# Fitting a minibinder to a MarR regulator

An arginine stands out from a helix of the target, a DNA-binding MarR family transcriptional regulator from Conexibacter. With a second arginine one turn away, it forms a positively charged patch beside a stretch of leucines. Our starting minibinder, 73 residues long, lays its third helix across this surface.

Target: MSDDRDAALDALKDQLSELLAAQRRLRGRDAGQRGGALSFPQYRLVRELARAGSEGMPATQLAAAAELAPPTVTQMLDQLAQWGYVERTRSERDRRVVTNRLTDKGRERLAEKDAQHAEKWRAAFADLDRDALSAGVAVLERLGRLYDDL

Starting binder: PSKEEIMELLSKMVKEKAKIVDGNPKSKEAAQAYKDLIAIMDYAKENLQGVPLYENLIGDIKDLEFVFLIHNN

Backbone model:
């Protein structure tokens, strides 16, 4: 009993280490993308702007919402604006405030990315049943708590 | 050297130290790599915020910190 459990826990540690290595590889591939492709951080930022709707959001609120350093968000918004996905306007309520919002092109790009992710997500787990997926959810929830305690 | 050149150097160092930590996280070499990674992260937080790839660098190091700690308590 305890030997089997210890082996399973070690396998979990090893698999988590492999998952984090895969995440680093993905991060590296994102960093090399050009031509208007959204990196995962840019994709998250675009989703926040979509949630804000036509009012948009100032860069300071975006940085807080995304838990990113403000200079990082400014650099991302500059790139997204350069690609035509984001536009900056002055607020009608206070023209000293610059807001960021998605263009139609940005919304279309987001929808394309969402569809691609949904398809890959579905395919990746197609052979796992409900019980396997539920066990995976429980494990991930416990890992989240461990992250919070470290 | 420019901030971008420093970022490129540090990113390369993190990639090399990642191989050490991932390969044998309980080794003495991994323990030293971990200390080096923390020093790199501290430097980047002080000096490189907003430079392209800053968030990637920090994320990679935090992932490796977690790998090291779960294997070494």

All structures and binding outcomes here are computed predictions, with no affinity measurements behind them. Each mutant is built from the best design so far and compared with it.

## Along the third helix

What happens with lysine in place of the binder's Glu55, glutamate in place of Asp60 and methionine in place of Val67?

Result: The mutant is predicted to bind much more weakly and has no reliable pose. Glu55 had hydrogen-bonded to target Thr72, Asp60 had formed a salt bridge with target Arg27, and Val67 had rested on target Ser17 and Leu20. Either the charge reversal or the longer side chains could be responsible.

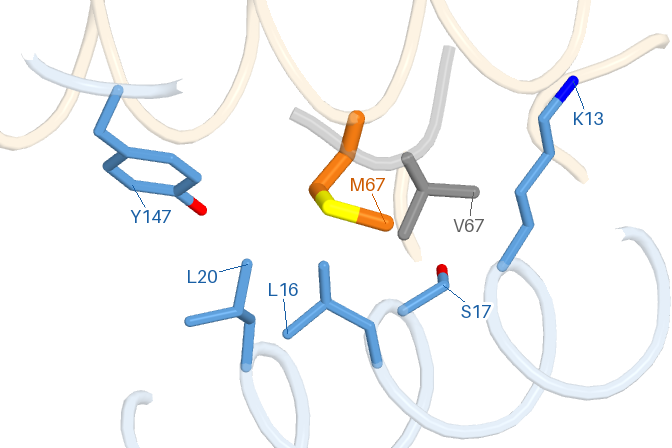
Methionine in place of Val67 near target Ser17 and Leu20, with the old side chain gray, the new one orange and target residues blue. These views use one predicted model apiece and draw its polar contacts as dashes; the text goes by what most predictions agree on, which may be fewer bonds.

How does the binder fare with arginine in place of Asp60, phenylalanine in place of Leu64 and tyrosine in place of Phe66?

Result: Predicted binding is far weaker, and the docking becomes uncertain. Asp60 and Leu64 had both touched target Arg24, while Phe66 lay in a hydrophobic patch around target Leu20. An arginine at 60 plausibly repels the target's arginines, though the aromatic replacements may also fit poorly.

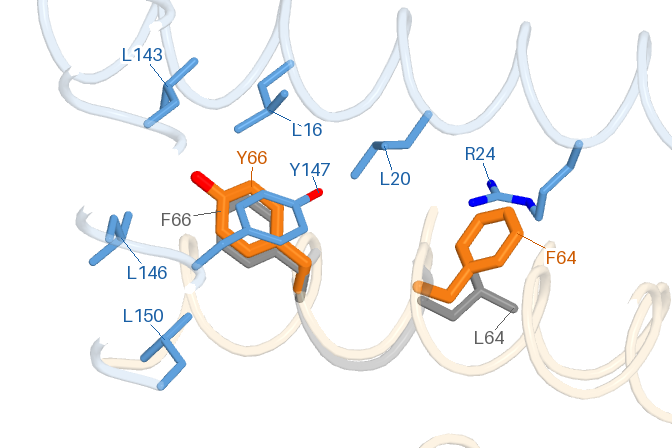
Tyrosine in place of Phe66 and phenylalanine in place of Leu64, overlaid on the earlier pose near target Leu20, Arg24 and Tyr147.

What about tryptophan in place of the binder's Asp63 and valine in place of Leu64?

Result: This pair is expected to bind much more weakly, with no trustworthy placement. Tryptophan cannot reproduce Asp63's salt bridge to target Arg27, and the shorter valine may not reach target Arg24 as leucine did.

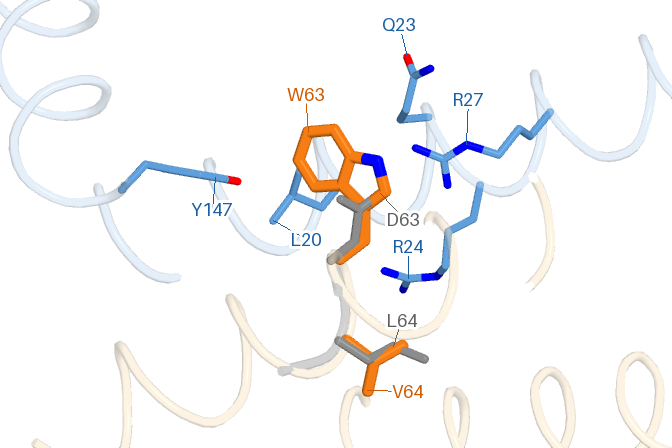
Tryptophan in place of Asp63 and valine in place of Leu64, overlaid on the earlier pose near target Leu20, Arg24 and Arg27.

What does lysine in place of the binder's Glu65 do?

Result: The mutant is predicted to bind more tightly and becomes the best design so far. Neither side chain steadily touches the target, but binder Leu69 now meets target Leu150, and binder Ile70 meets target Leu16. The effect seems indirect, perhaps a small settling of the helix.

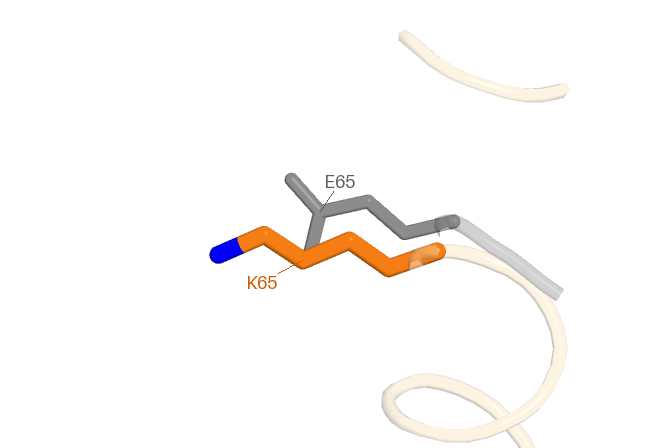
Lysine in place of Glu65, with no target residue near enough to draw.

With Lys65 kept, what follows from methionine in place of the binder's Glu55, glutamine in place of Phe66 and phenylalanine in place of Ile70?

Result: Modelled binding weakens greatly, and no dependable pose emerges. Methionine cannot match Glu55's hydrogen bond to target Thr72, and polar glutamine seems ill suited to the leucines around Phe66. The new ring may also crowd target Lys13 and Leu16, where Ile70 sat.

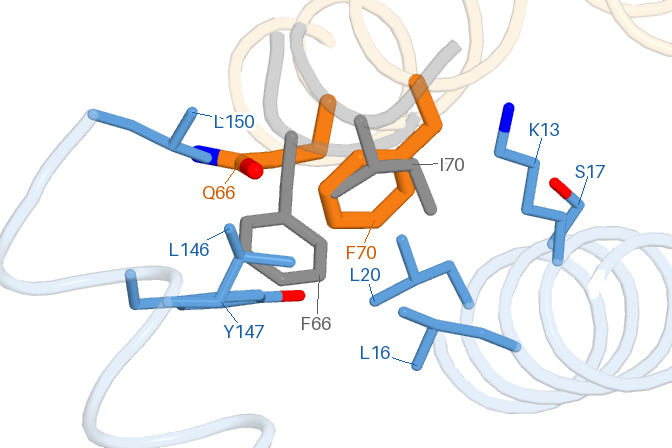
Phenylalanine in place of Ile70 and glutamine in place of Phe66, near target Lys13, Leu16, Leu20 and Tyr147.

Does anything change with alanine in place of the binder's Gly59 and glutamine in place of Asn73?

Result: Predicted binding is about the same, and neither replacement is kept. Alanine leans on target Arg27, which glycine only grazed, but binder Asn56 loses its hydrogen bond to that arginine's backbone, so the effects may cancel. Position 73 still only brushes the target near Leu150.

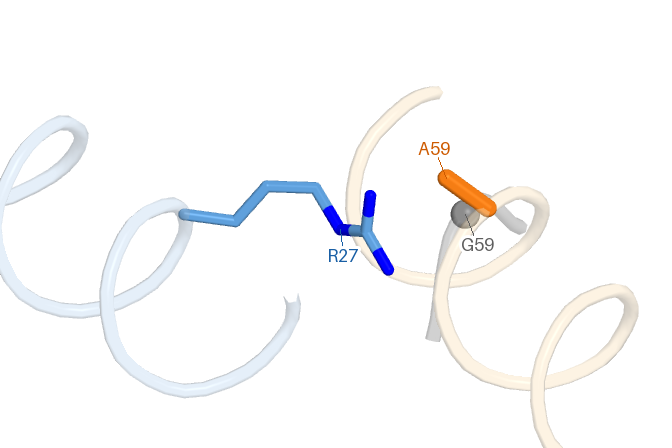
Alanine in place of Gly59 beside target Arg27.

## The loop and the helix it leads into

What comes of glutamine in place of the binder's Gly50 and leucine in place of Phe66?

Result: The pair is predicted to bind more tightly, and both replacements carry forward. Leu66 keeps target Leu20 and Tyr147 while giving up Leu16 and Leu150. In the loop, Gln50 only skims target Pro71 and Gln75, but the backbone of binder Gln49 gains a hydrogen bond to target Thr72. Binder Ile70 loses its backbone bond to target Lys13.

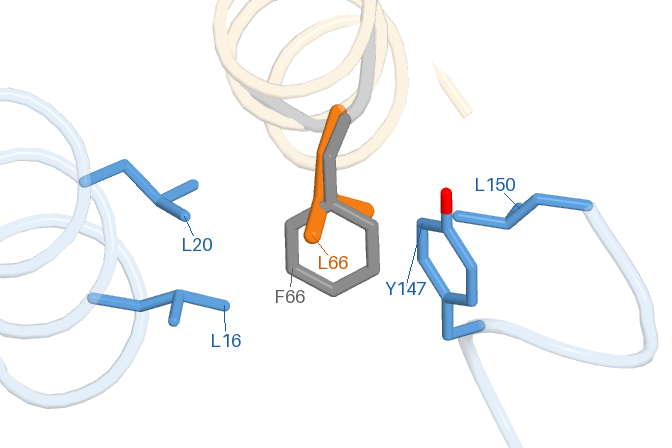
Leucine in place of Phe66 among target Leu16, Leu20, Tyr147 and Leu150.

What if the binder has glycine in place of Gln50, along with tyrosine in place of Phe68?

Result: There is little change in predicted binding, so the best design so far stays. Neither aromatic at 68 holds a target contact, and binder Gln49 loses its bond to target Thr72. This hints that the previous gain owes more to Leu66, although the tyrosine clouds the comparison.

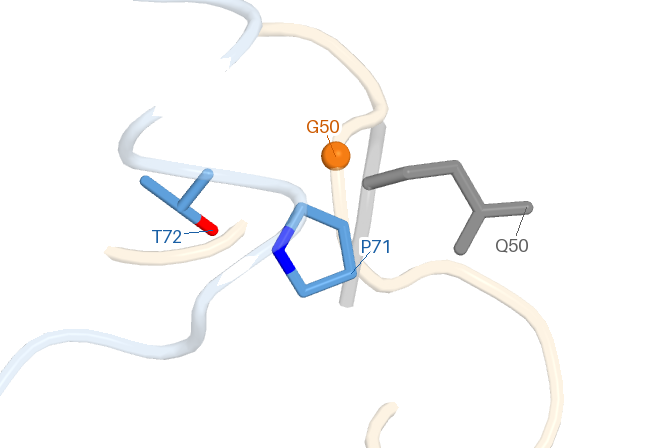
Glycine in place of Gln50 near target Pro71 and Thr72.

How about lysine in place of the binder's Leu53, valine in place of Asn56 and alanine in place of Asp63?

Result: The mutant is predicted to bind far more weakly. Lysine gives up Leu53's contact with target Ala31, and valine touches target Arg27 without bonding to its backbone. Alanine still meets target Arg24 but loses the Arg27 salt bridge and a hydrogen bond to target Gln23. The loop also lets go of target Pro71, Thr72 and Gln75, so the damage is widespread.

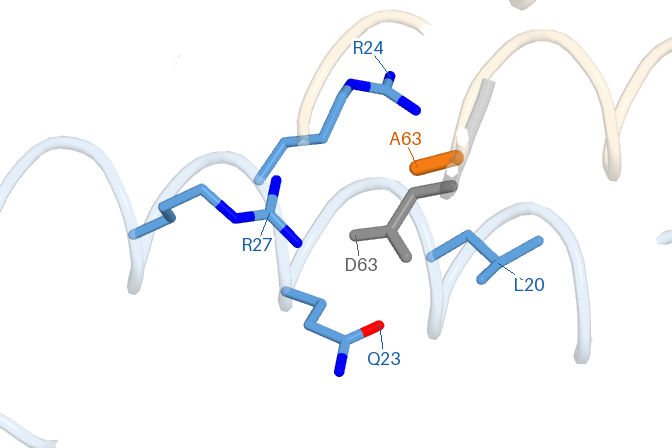
Alanine in place of Asp63, facing target Leu20, Gln23, Arg24 and Arg27.

What is the effect of arginine in place of the binder's Ala18 and lysine in place of Glu55?

Result: Much weaker binding is predicted, without a settled pose. Ala18, on the first helix, had grazed target Arg24, and Glu55 had lain against target Leu68 and Thr72. Both replacements add positive charge, probably unwelcome near an arginine-rich surface.

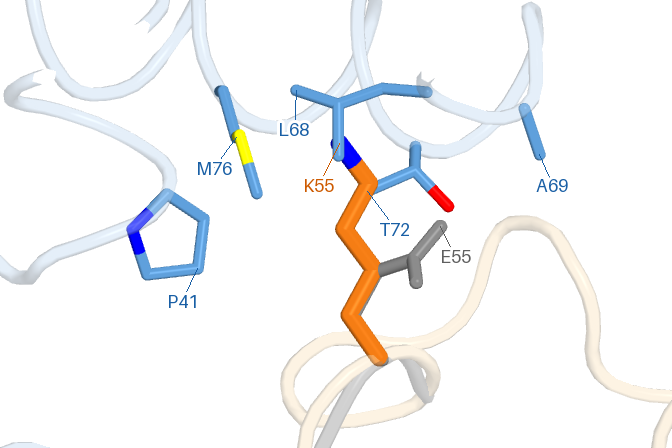
Lysine in place of Glu55, overlaid on the earlier pose near target Leu68, Thr72 and Met76.

How does the binder's loop take glycine in place of Gln50 and aspartate in place of Pro52?

Result: Predicted binding is essentially unchanged, and the mutant is set aside. Aspartate only brushes target Gln75, where proline made firm contact, and binder Gln49 again loses its bond to target Thr72. These loop contacts appear dispensable.

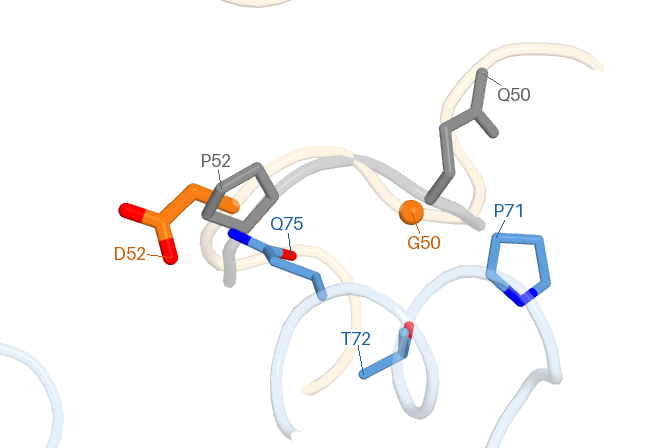
Glycine in place of Gln50 and aspartate in place of Pro52, near target Pro71, Thr72 and Gln75.

And valine in place of the binder's Pro52, glutamate in place of Asp63 and isoleucine in place of Leu69?

Result: This mutant is predicted to bind more weakly. Valine and isoleucine keep the old contacts with target Gln75 and Leu150, respectively. Glu63 retains its bonds to target Gln23 and Arg27 but leaves Arg24, and binder Asn56 loses its bond to the Arg27 backbone. The longer acid may disturb the fit.

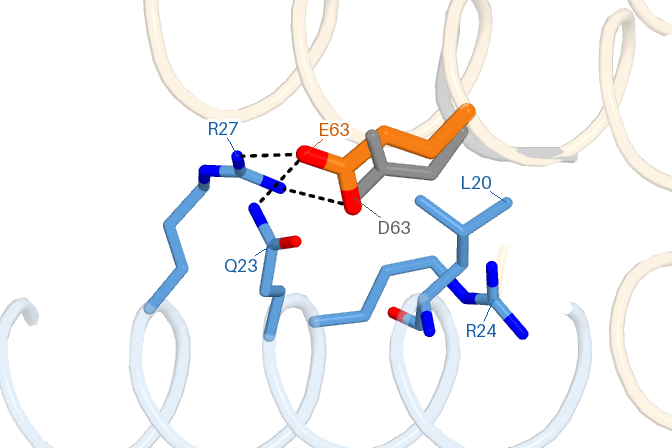
Glutamate in place of Asp63 beside target Leu20, Gln23, Arg24 and Arg27.

## The helices behind the interface

What happens with arginine in place of the binder's Leu9, glutamate in place of Met41 and glutamate in place of Lys45?

Result: The mutant is predicted to bind more tightly, and all three replacements are kept. None of these positions, on the first two helices, steadily touches the target before or after, and binder Leu69 even loses target Leu150. The contacts do not explain the gain, though a more negative net charge could contribute.

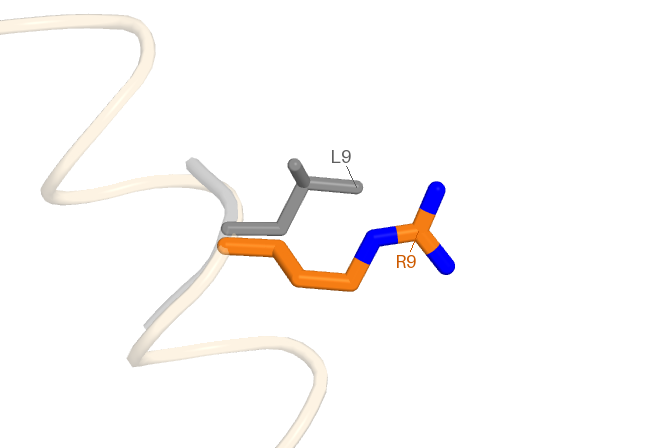
Arginine in place of Leu9, with no target residue near enough to draw.

## Where the third helix begins

What does the binder do with aspartate in place of Glu55 and serine in place of Leu64?

Result: It is expected to bind much more weakly. Glu55 had reached target Leu68, Thr72 and Met76. Aspartate hydrogen-bonds to target Thr72 and the Ala69 backbone but loses Met76, while serine hardly reaches target Arg24. Binder Gln49 also leaves target Ala69, Pro71 and Thr72. The new bonds apparently cannot offset these losses.

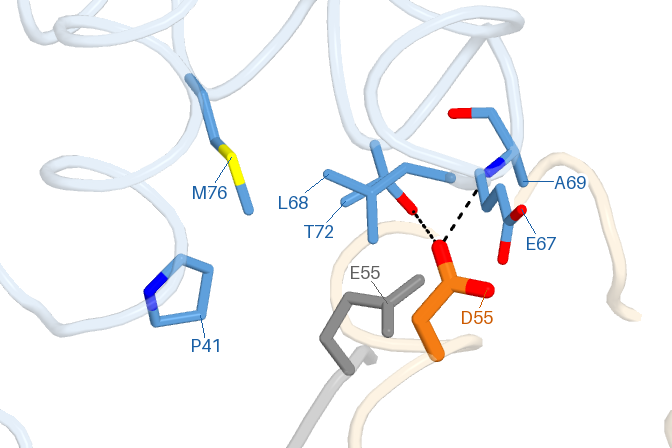
Aspartate in place of Glu55 among target Leu68, Ala69, Thr72 and Met76.

What about leucine in place of the binder's Asp22, glutamine in place of Glu55 and glutamate in place of Asp63?

Result: Predicted binding falls sharply, leaving the pose unresolved. Leucine cannot form Asp22's salt bridge with target Arg24, glutamine removes another negative charge, and glutamate lengthens the acid that faced target Arg27. Their shares cannot be separated.

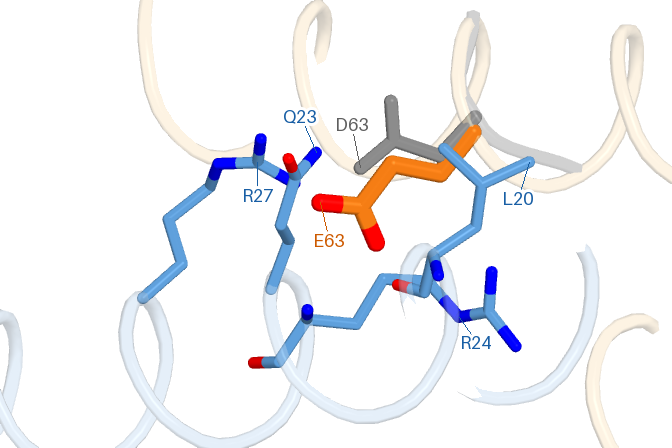
Glutamate in place of Asp63, overlaid on the earlier pose near target Gln23, Arg24 and Arg27.

How do lysine in place of the binder's Val51 and glutamine in place of Glu55 fare?

Result: Together they are predicted to bind far more weakly. Lysine, like valine, only grazes target Gln75. Glutamine keeps target Leu68 and Thr72 but loses Met76, and binder Gln49 loses its backbone pairing with Thr72. Since glutamine is close to glutamate in shape, the positive shift in charge may matter.

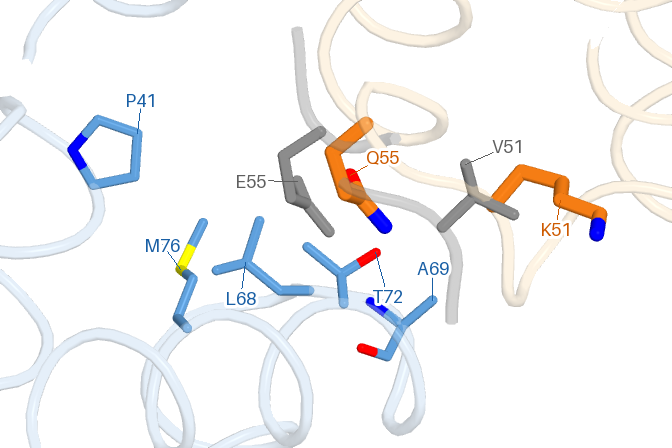
Glutamine in place of Glu55 and lysine in place of Val51, with target Leu68, Thr72 and Met76.

What follows from threonine in place of the binder's Glu55 and threonine in place of Ile70?

Result: The mutant is predicted to bind more weakly. Thr55 keeps target Met76 but loses Leu68 and Thr72. Thr70 stays on target Leu16, adding contact with Lys13 and a hydrogen bond to Tyr147, which apparently does not compensate.

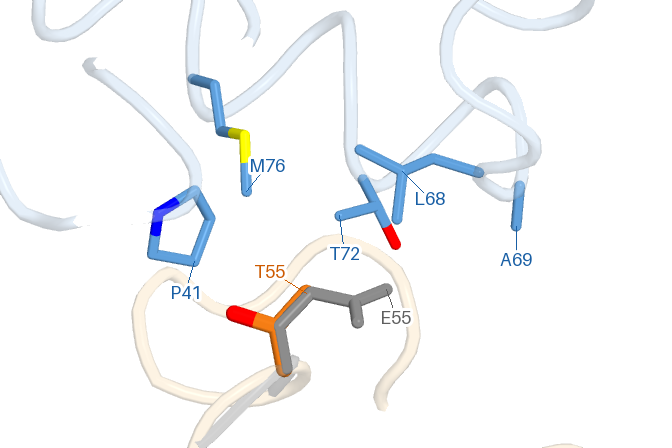
Threonine in place of Glu55 near target Leu68, Thr72 and Met76.

## The whole interface

The overall best design carries Arg9, Glu41, Glu45, Gln50, Lys65 and Leu66. It is predicted to bind much more tightly than the start, with a confidently modelled interface.

Final binder: PSKEEIMERLSKMVKEKAKIVDGNPKSKEAAQAYKDLIAIEDYAEENLQQVPLYENLIGDIKDLKLVFLIHNN

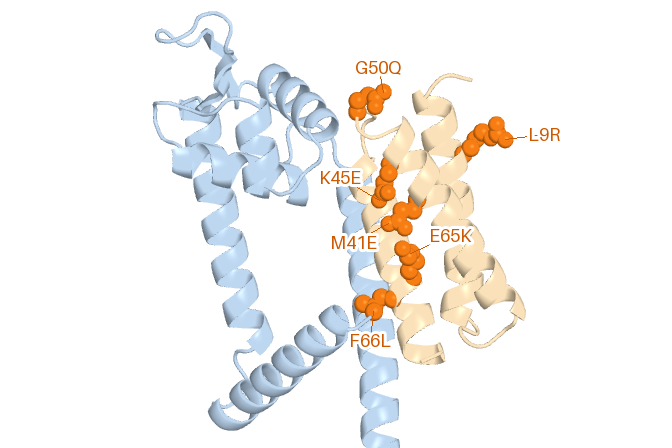
The final complex, with the target pale blue, the binder pale orange and side chains that differ from the start as orange spheres.

The predictions favor short acids facing the target's arginines: binder Asp22 for Arg24, and Asp60 and Asp63 for Arg27, whose backbone also bonds to binder Asn56. They favor aliphatic side chains alongside, with binder Leu64 on target Arg24, Leu66 on Leu20 and Tyr147, Val67 on Ser17 and Leu20, and Ile70 on Leu16. Binder His71 adds a hydrogen bond to target Ser17.

At the helix's other end, the models prefer glutamate at binder position 55, spanning target Leu68, Thr72 and Met76, with binder Leu53 on target Ala31. Loop positions 50 and 52 look more forgiving, and changes away from the interface can help.

The predictions argue against positive charge facing the arginines, and against changing the charge or length of the binder's acids. Every mutant altering Glu55, Asp60, Asp63 or Leu64 is predicted to bind more weakly, though each carries other replacements too, so no single position's contribution is isolated.